A nanobody against a YokE-like PH domain

The starting design is a nanobody that sits across the strands of its target, a YokE-like PH domain-containing protein from Paenisporosarcina. All structures and effects here come from computation, not experiment.

Target, possibly one domain of the protein: MNKEQHAMIVYTEVERKIDFYYKLQKIATHHELTITSENVTTARTKFTLNQVLDVSYRPFSSEAGILYLHTNQGVFPFNIHSNPQTFIDTFRSFK

Starting nanobody: EVQLVESGGGVVQPGGSLRLSCVASRIIVSLRSMAWYRQTPGNQRDWLATIARFGDTFYADSVKGRFTVSRDNAKNTVYLQMNSLRPEDTALYYCRDYNYDYWGQGTLVTVSS

A model of the two together, with the target as the first chain:
Amino acid sequence: MNKEQHAMIVYTEVERKIDFYYKLQKIATHHELTITSENVTTARTKFTLNQVLDVSYRPFSSEAGILYLHTNQGVFPFNIHSNPQTFIDTFRSFK
Amino acid sequence: EVQLVESGGGVVQPGGSLRLSCVASRIIVSLRSMAWYRQTPGNQRDWLATIARFGDTFYADSVKGRFTVSRDNAKNTVYLQMNSLRPEDTALYYCRDYNYDYWGQGTLVTVSS
């Protein structure tokens, strides 16, 4: 029933939680950033494809960096640890 | 829990300048993406500017060239320098960390005339 290509990339966020021993812990969690011909979906927000104006990438290394979604509601950063080329190419294919 | 306190608003004439401050607690602003928004009564919040990790900055077209976002890591503070202010810049201004769903009280900017 799906009529379009899609792509996914994993990103991380750091959360602060108090464990059973009453110690503050920093916990990294993994989330999915997905794109279809209709939507770009994050852990926090579902954007229509038209709301996403551009996707850009600032590398730190060959396999790590920050992917930016440029939207009409702001520029959102995503810490990624994989090559974003497929995600970016997929985004551009829908424009 | 994260607290963000905006300040520096006030009344200014068209063409004037103001610098807004956003002091953060329980987060380190240099390790986060921090953003400025503004809101007028009855309207949704408008995104204005973002300063991301490592210092990348991004601006809405409506303020590009007039507003500058920056930070002072020693004070754990994000700034919005607003120049060439216009009456349509009159609004309540907020800063935000994208990872936390917090809105402070904001700081009011009034550009009279």

Numbering runs sequentially along each chain, with no antibody scheme. In the binder's CDR2, Phe54 rests against target Arg58, Phe60 and Ile66, Asp56 bonds with target Arg58 and Tyr68, and Phe58 covers target Tyr68, His70 and Val75. Framework residues Tyr37 and Trp47 meet the target's Gln73 loop, while CDR3's Tyr98 lies along target Val75, Phe76 and Pro77. Each candidate makes substitutions in the baseline, the best binder so far, and is compared with it.

1. Q: Does R53V/F54T leave binding intact? A: No, it is predicted to impair binding, so the baseline stays. Binder Arg53 only grazes target Phe60 and Asn79, but Phe54 covers the target's Phe60 and Ile66 patch. A small, polar threonine may cover that greasy surface poorly, though the candidate cannot be placed reliably and either substitution could be responsible.

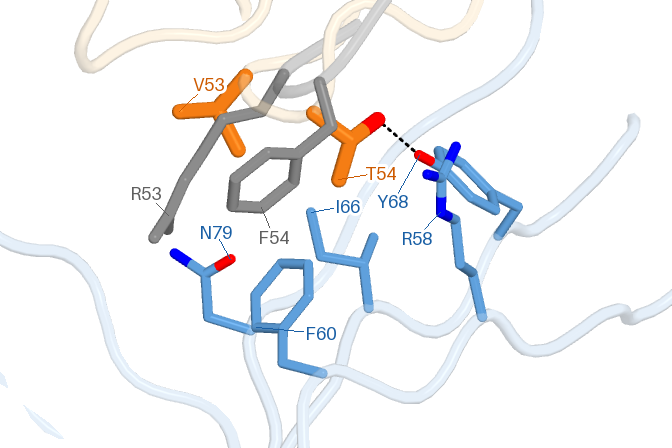
R53V/F54T near target Arg58, Phe60, Ile66 and Asn79, with old side chains gray, new ones orange and target residues blue. Throughout, dashed lines are the polar contacts of just the one model drawn; a bond that most other predictions lack is treated as absent in the text.

2. Q: Is D56N/Y98W favourable or unfavourable for binding? A: Unfavourable in the prediction, and neither substitution is kept. Binder Asp56 forms a salt bridge with target Arg58, and Tyr98 hydrogen-bonds to the target's Val75 backbone. Neutral asparagine cannot form that bridge, and tryptophan lacks tyrosine's hydroxyl. Both are plausible costs, but no dependable pose emerges.

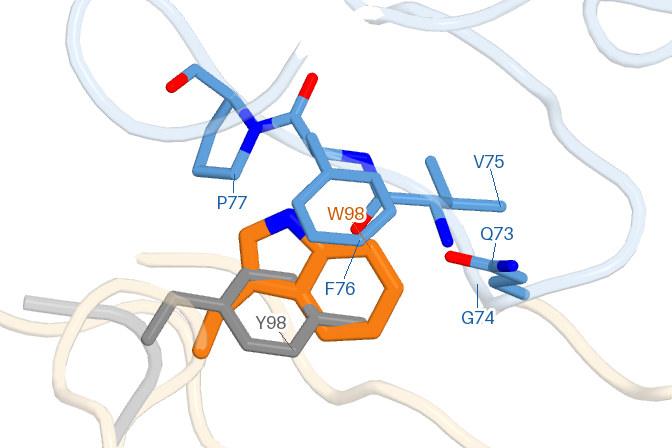
Y98W laid onto the baseline's pose, beside target Val75, Phe76 and Pro77.

3. Q: What does Y98W/N99L do to the strength of the complex? A: It strengthens the modelled complex and becomes the baseline. Binder Trp98 gives up the bond to target Val75 and leans on target Arg44 and Phe76. Leu99 keeps its predecessor's backbone bond to target Arg44 while nestling against that residue, Glu13 and Glu15. CDR1 also gains contact with target Arg16, Ile18 and Phe20, so broader coverage may explain the improvement.

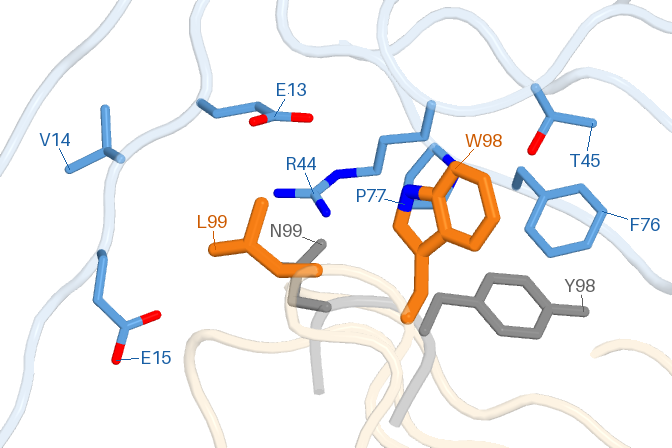
Y98W/N99L among target Glu13, Glu15, Arg44 and Phe76.

4. Q: Is binding impaired by R53Q/Y100L? A: Not at all; predicted binding is enhanced, and both substitutions carry forward. In the baseline, binder Arg53 sits near the similarly positive target Arg16. Neutral Gln53, just brushing target Asn79, probably relieves that repulsion. The pair succeeds even though Leu100 loses tyrosine's contacts with target Glu15 and Lys17, and CDR1 releases target Ile18 and Phe20.

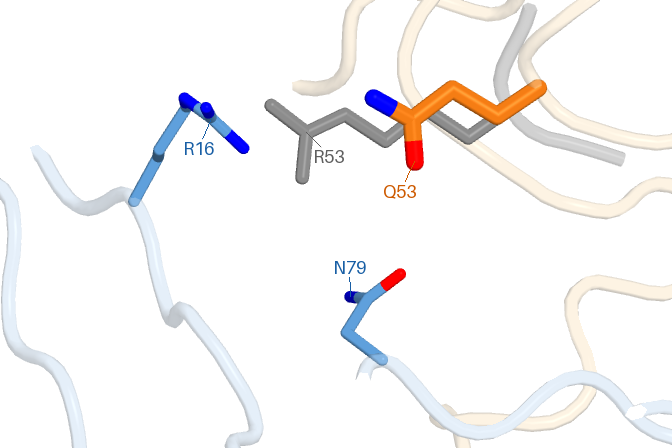
R53Q with target Arg16 and Asn79.

5. Q: Does S33G/F54A leave binding intact? A: Yes, and it improves predicted binding, giving a new baseline. Both side chains shrink: CDR1's Gly33 scarcely reaches target Pro77, and binder Ala54 loses the ring's hold on target Phe60 and Ile66. However, binder Gln53 now lies against target Pro77 and hydrogen-bonds to target Asn79, suggesting that the extra room lets CDR2 settle.

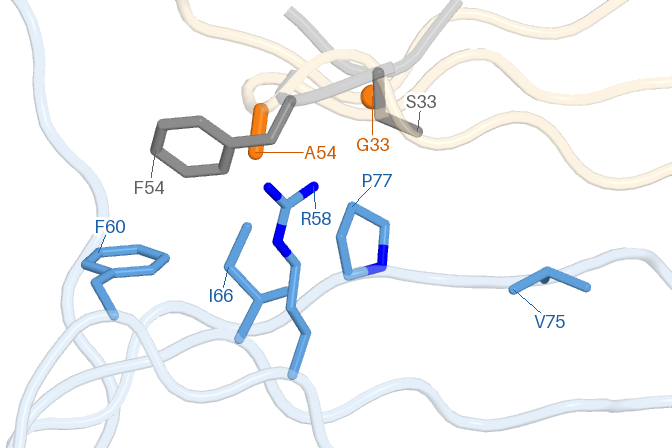
S33G/F54A beside target Phe60, Ile66 and Pro77.

6. Q: Is G33S/W98Q favourable or unfavourable? A: Unfavourable for computed binding, so the baseline stands. Binder Ser33 regains target Pro77, while Gln98 bonds to the target's Val75 backbone and keeps its Phe76, but loses tryptophan's contacts with target Arg44 and Phe78. The pose shifts, and binder Gln53 leaves target Pro77 and Asn79, perhaps crowded out by serine.

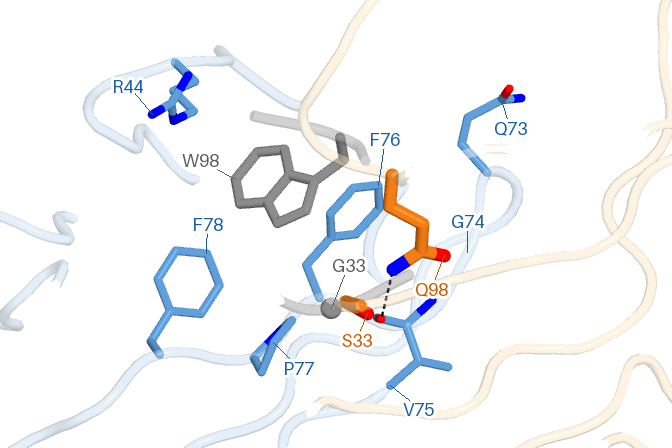
G33S/W98Q near target Arg44, Val75, Phe76 and Pro77.

7. Q: What does T50D/L99F do to the strength of the complex? A: It is predicted to weaken it greatly and is dropped. CDR2's Thr50 skims target Val75, and binder Leu99 fits against target Glu13 and Arg44. Aspartate may bury a charge beside valine, or phenylalanine may be too bulky; without a trustworthy pose, both remain guesses.

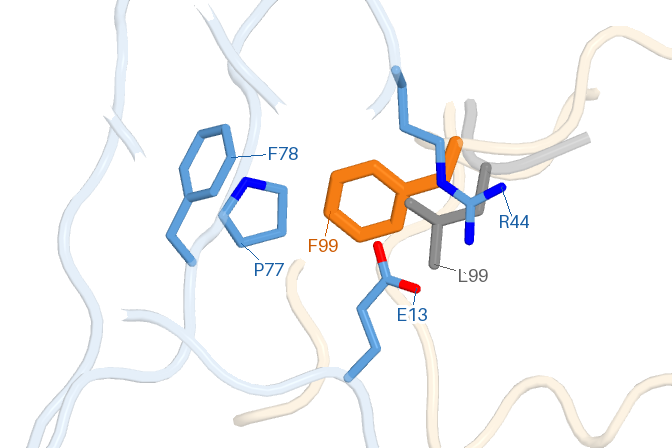
L99F overlaid on the baseline's pose, with target Glu13 and Arg44.

8. Q: Is binding impaired by W98Y/L99E? A: Yes, severely in the prediction, and the baseline holds. Binder Trp98 spans target Arg44, Phe76 and Phe78, which a smaller ring may cover less well. Replacing binder Leu99 with glutamate could also repel target Glu13. The candidate's placement is too uncertain to confirm either idea.

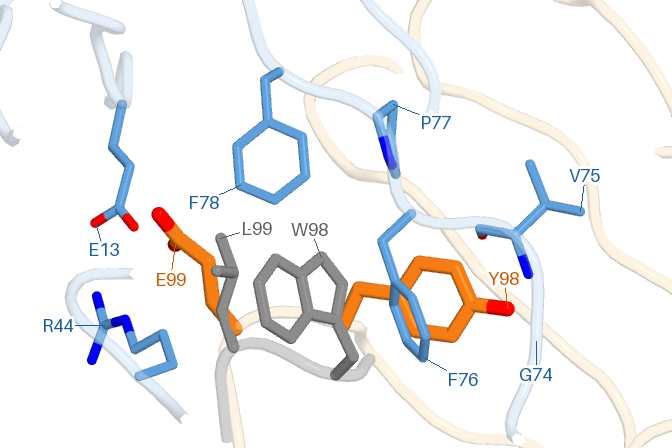
W98Y/L99E laid onto the baseline's pose, near target Glu13, Arg44, Phe76 and Phe78.

9. Q: Does G33A/F58M leave binding intact? A: No, computed binding falls sharply, and the pair is set aside. Alanine adds a methyl where binder Gly33 leaves room near target Pro77. Flexible methionine replaces the flat binder ring lying against target Tyr68, His70 and Val75. Either might spoil the fit, but no reliable structure shows how.

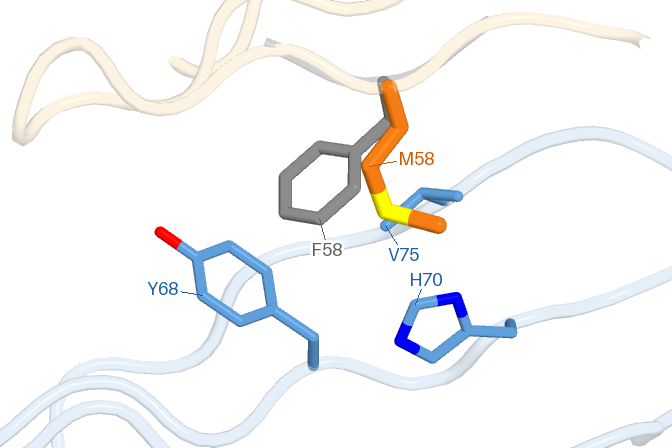
F58M superimposed on the baseline's pose, with target Tyr68, His70 and Val75.

10. Q: Is I28S/A54F/W98Q favourable or unfavourable for binding? A: Favourable as modelled, and all three enter the baseline. Where CDR1's Ile28 has no lasting partner, Ser28 hydrogen-bonds to target Glu15 through backbone and side chain. Binder Phe54 recovers target Phe60 and Ile66, and Gln98 trades target Arg44 and Phe78 for the Val75 backbone bond. Binder Leu31 and Arg96 gain target Val14 and Phe76, respectively. W98Q also appears in candidate 6, so its company seems to matter.

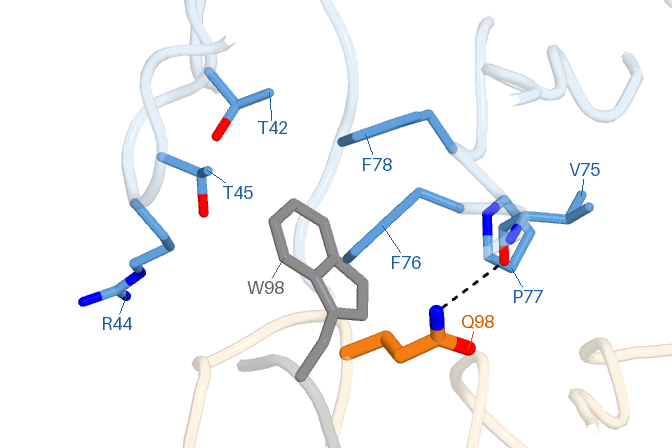
W98Q beside target Arg44, Val75, Phe76 and Phe78.

11. Q: What does Q53K/L99N do to the strength of the complex? A: It greatly weakens the modelled complex, so neither is kept. Binder Lys53 loses glutamine's bond to target Asn79 and its snug fit against target Ile66 and Pro77. Binder Asn99 engages target Arg44 instead of Glu13, and Ser28 loses its bonds to target Glu15. The new contact apparently cannot repay these losses.

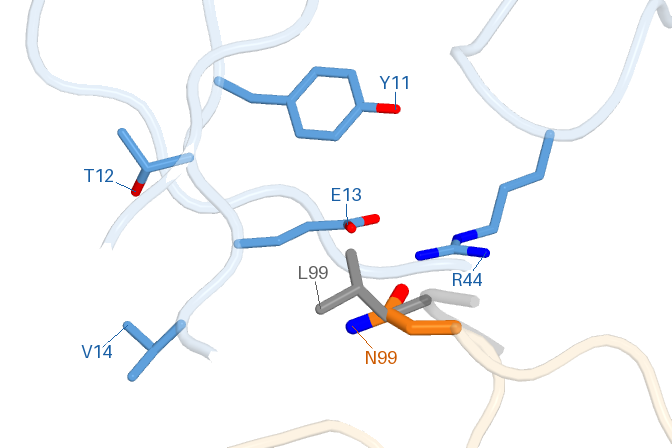
L99N near target Tyr11, Glu13 and Arg44.

12. Q: Is binding impaired by Q53S/Q98W? A: Yes, predicted binding is much poorer, and the baseline remains. Binder Ser53 loses the bond to target Asn79, probably because it is too short. Binder Trp98 adds target Phe78 but forfeits the Val75 backbone bond. CDR1 also loses hydrogen bonds to target Val14 and Glu15, suggesting that the disturbance spreads across the interface.

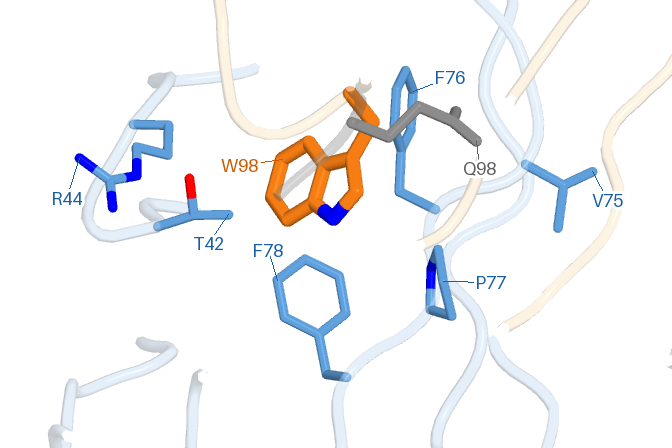
Q98W with target Val75, Phe76 and Phe78.

13. Q: Does S28K/A52R/D56P leave binding intact? A: No, it is expected to impair binding badly and is discarded. It removes the binder hydroxyl bonded to target Glu15 and the carboxylate held by target Arg58 and Tyr68. It also puts a long arginine where binder Ala52 tucks against target Tyr68 and Pro77. Any of these could hurt, and the new contacts cannot be modelled with confidence.

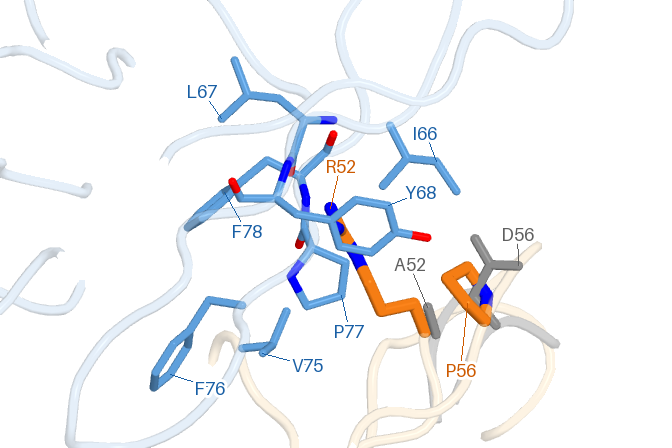
A52R/D56P overlaid on the baseline's pose, near target Ile66, Tyr68 and Pro77.

14. Q: Is S30D/F54V favourable or unfavourable? A: Favourable for predicted binding, and it becomes the baseline. CDR1's Ser30 hardly meets target Arg16, whereas Asp30 forms a salt bridge with it. Binder Val54 keeps target Phe60 and Ile66 and adds Arg58, while binder Leu99 reaches target Tyr11. Charge pairing and a compact hydrophobic fit may both contribute.

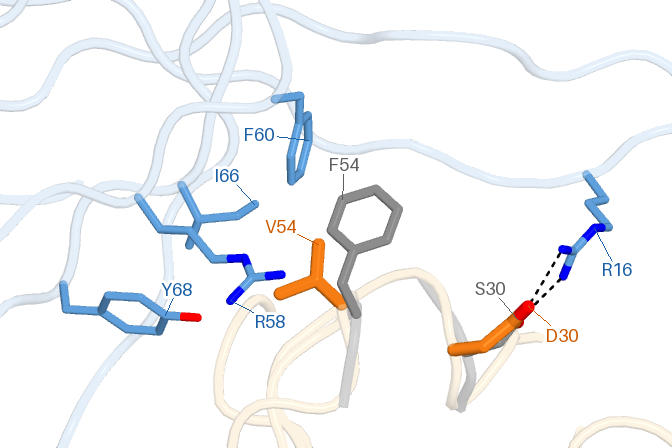
S30D/F54V beside target Arg16, Arg58, Phe60 and Ile66.

15. Q: What does L31I/R32S/V54S do to the strength of the complex? A: It weakens the computed complex greatly, leaving the baseline unchanged. Binder Leu31 lies along target Val14 to Arg16, and Arg32 bonds to the target's Val14 backbone and pairs with its Glu15. The substitutions alter leucine's branching, remove that charge and make binder position 54 polar beside target Phe60. With no credible pose, their costs cannot be separated.

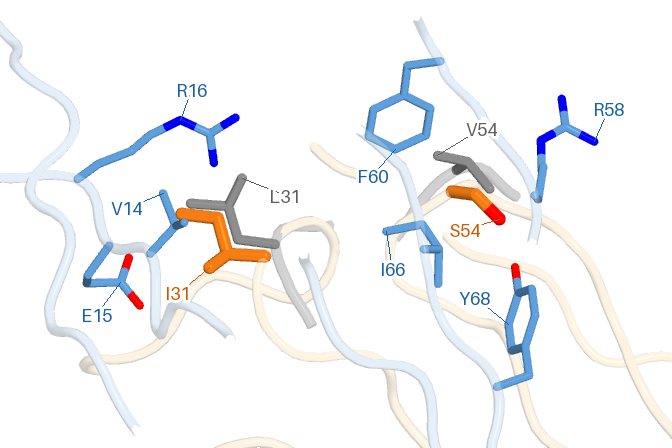
L31I/V54S laid onto the baseline's pose, with target Val14, Arg16, Phe60 and Ile66.

16. Q: Is binding impaired by L31V/D101Y? A: Yes, in the prediction, so the baseline stays. The binder's shorter Val31 keeps target Val14 and Arg16 but misses Glu15. CDR3's Tyr101 rests on target Arg44, which aspartate only skims. That gain seems outweighed, as binder Ser28, Val54 and Arg96 lose target Arg16, Arg58 and Phe76, respectively.

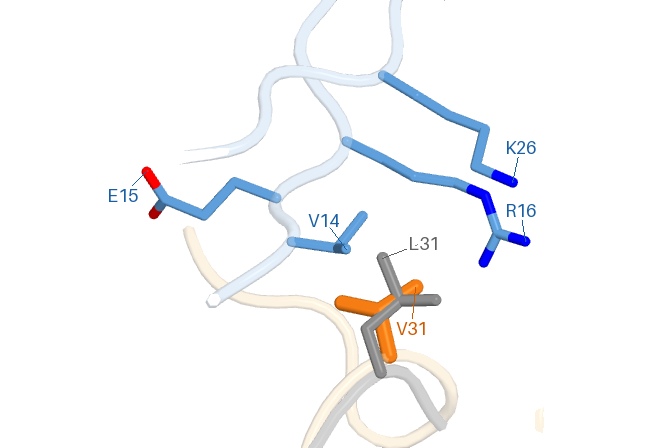
L31V near target Val14, Glu15 and Arg16.

The best design is candidate 14, carrying I28S/S30D/S33G/R53Q/F54V/Y98Q/N99L/Y100L. It is predicted to bind far better than the start, with a confidently modelled interface.

Final nanobody: EVQLVESGGGVVQPGGSLRLSCVASRISVDLRGMAWYRQTPGNQRDWLATIAQVGDTFYADSVKGRFTVSRDNAKNTVYLQMNSLRPEDTALYYCRDQLLDYWGQGTLVTVSS

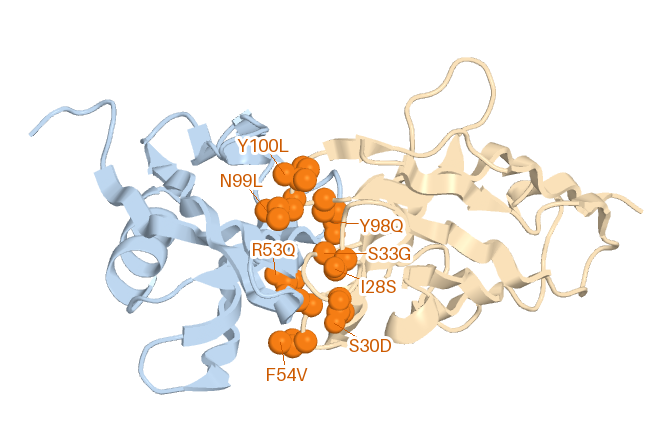
The whole final complex, with the target pale blue, the binder pale orange and side chains that differ from the start as orange spheres.

For this target, the predictions favour a CDR1 that complements the strand from Val14 to Arg16. Binder Ser28 supplies hydrogen bonds, Asp30 and Arg32 oppose the charges of target Arg16 and Glu15, and binder Leu31 lies along the strand.

Around CDR2, they favour small binder residues at 33 and 52, a neutral glutamine at 53 reaching target Asn79, and a compact hydrophobic side chain at 54 against target Phe60 and Ile66. Binder Asp56 pairs with target Arg58, aromatic Phe58 covers target Tyr68 and Val75, and framework Tyr37 and Trp47 hold the target's Gln73 loop. In CDR3, Gln98 bonds to the target's Val75 backbone, and leucines at 99 and 100 rest against target Glu13.

The predictions discourage positive charge at binder position 53, small polar residues at 54, added bulk at 33 or 52, replacing Leu31 or Leu99, and removing the salt bridges. Because every substitution comes with others, these preferences are inferences from combinations.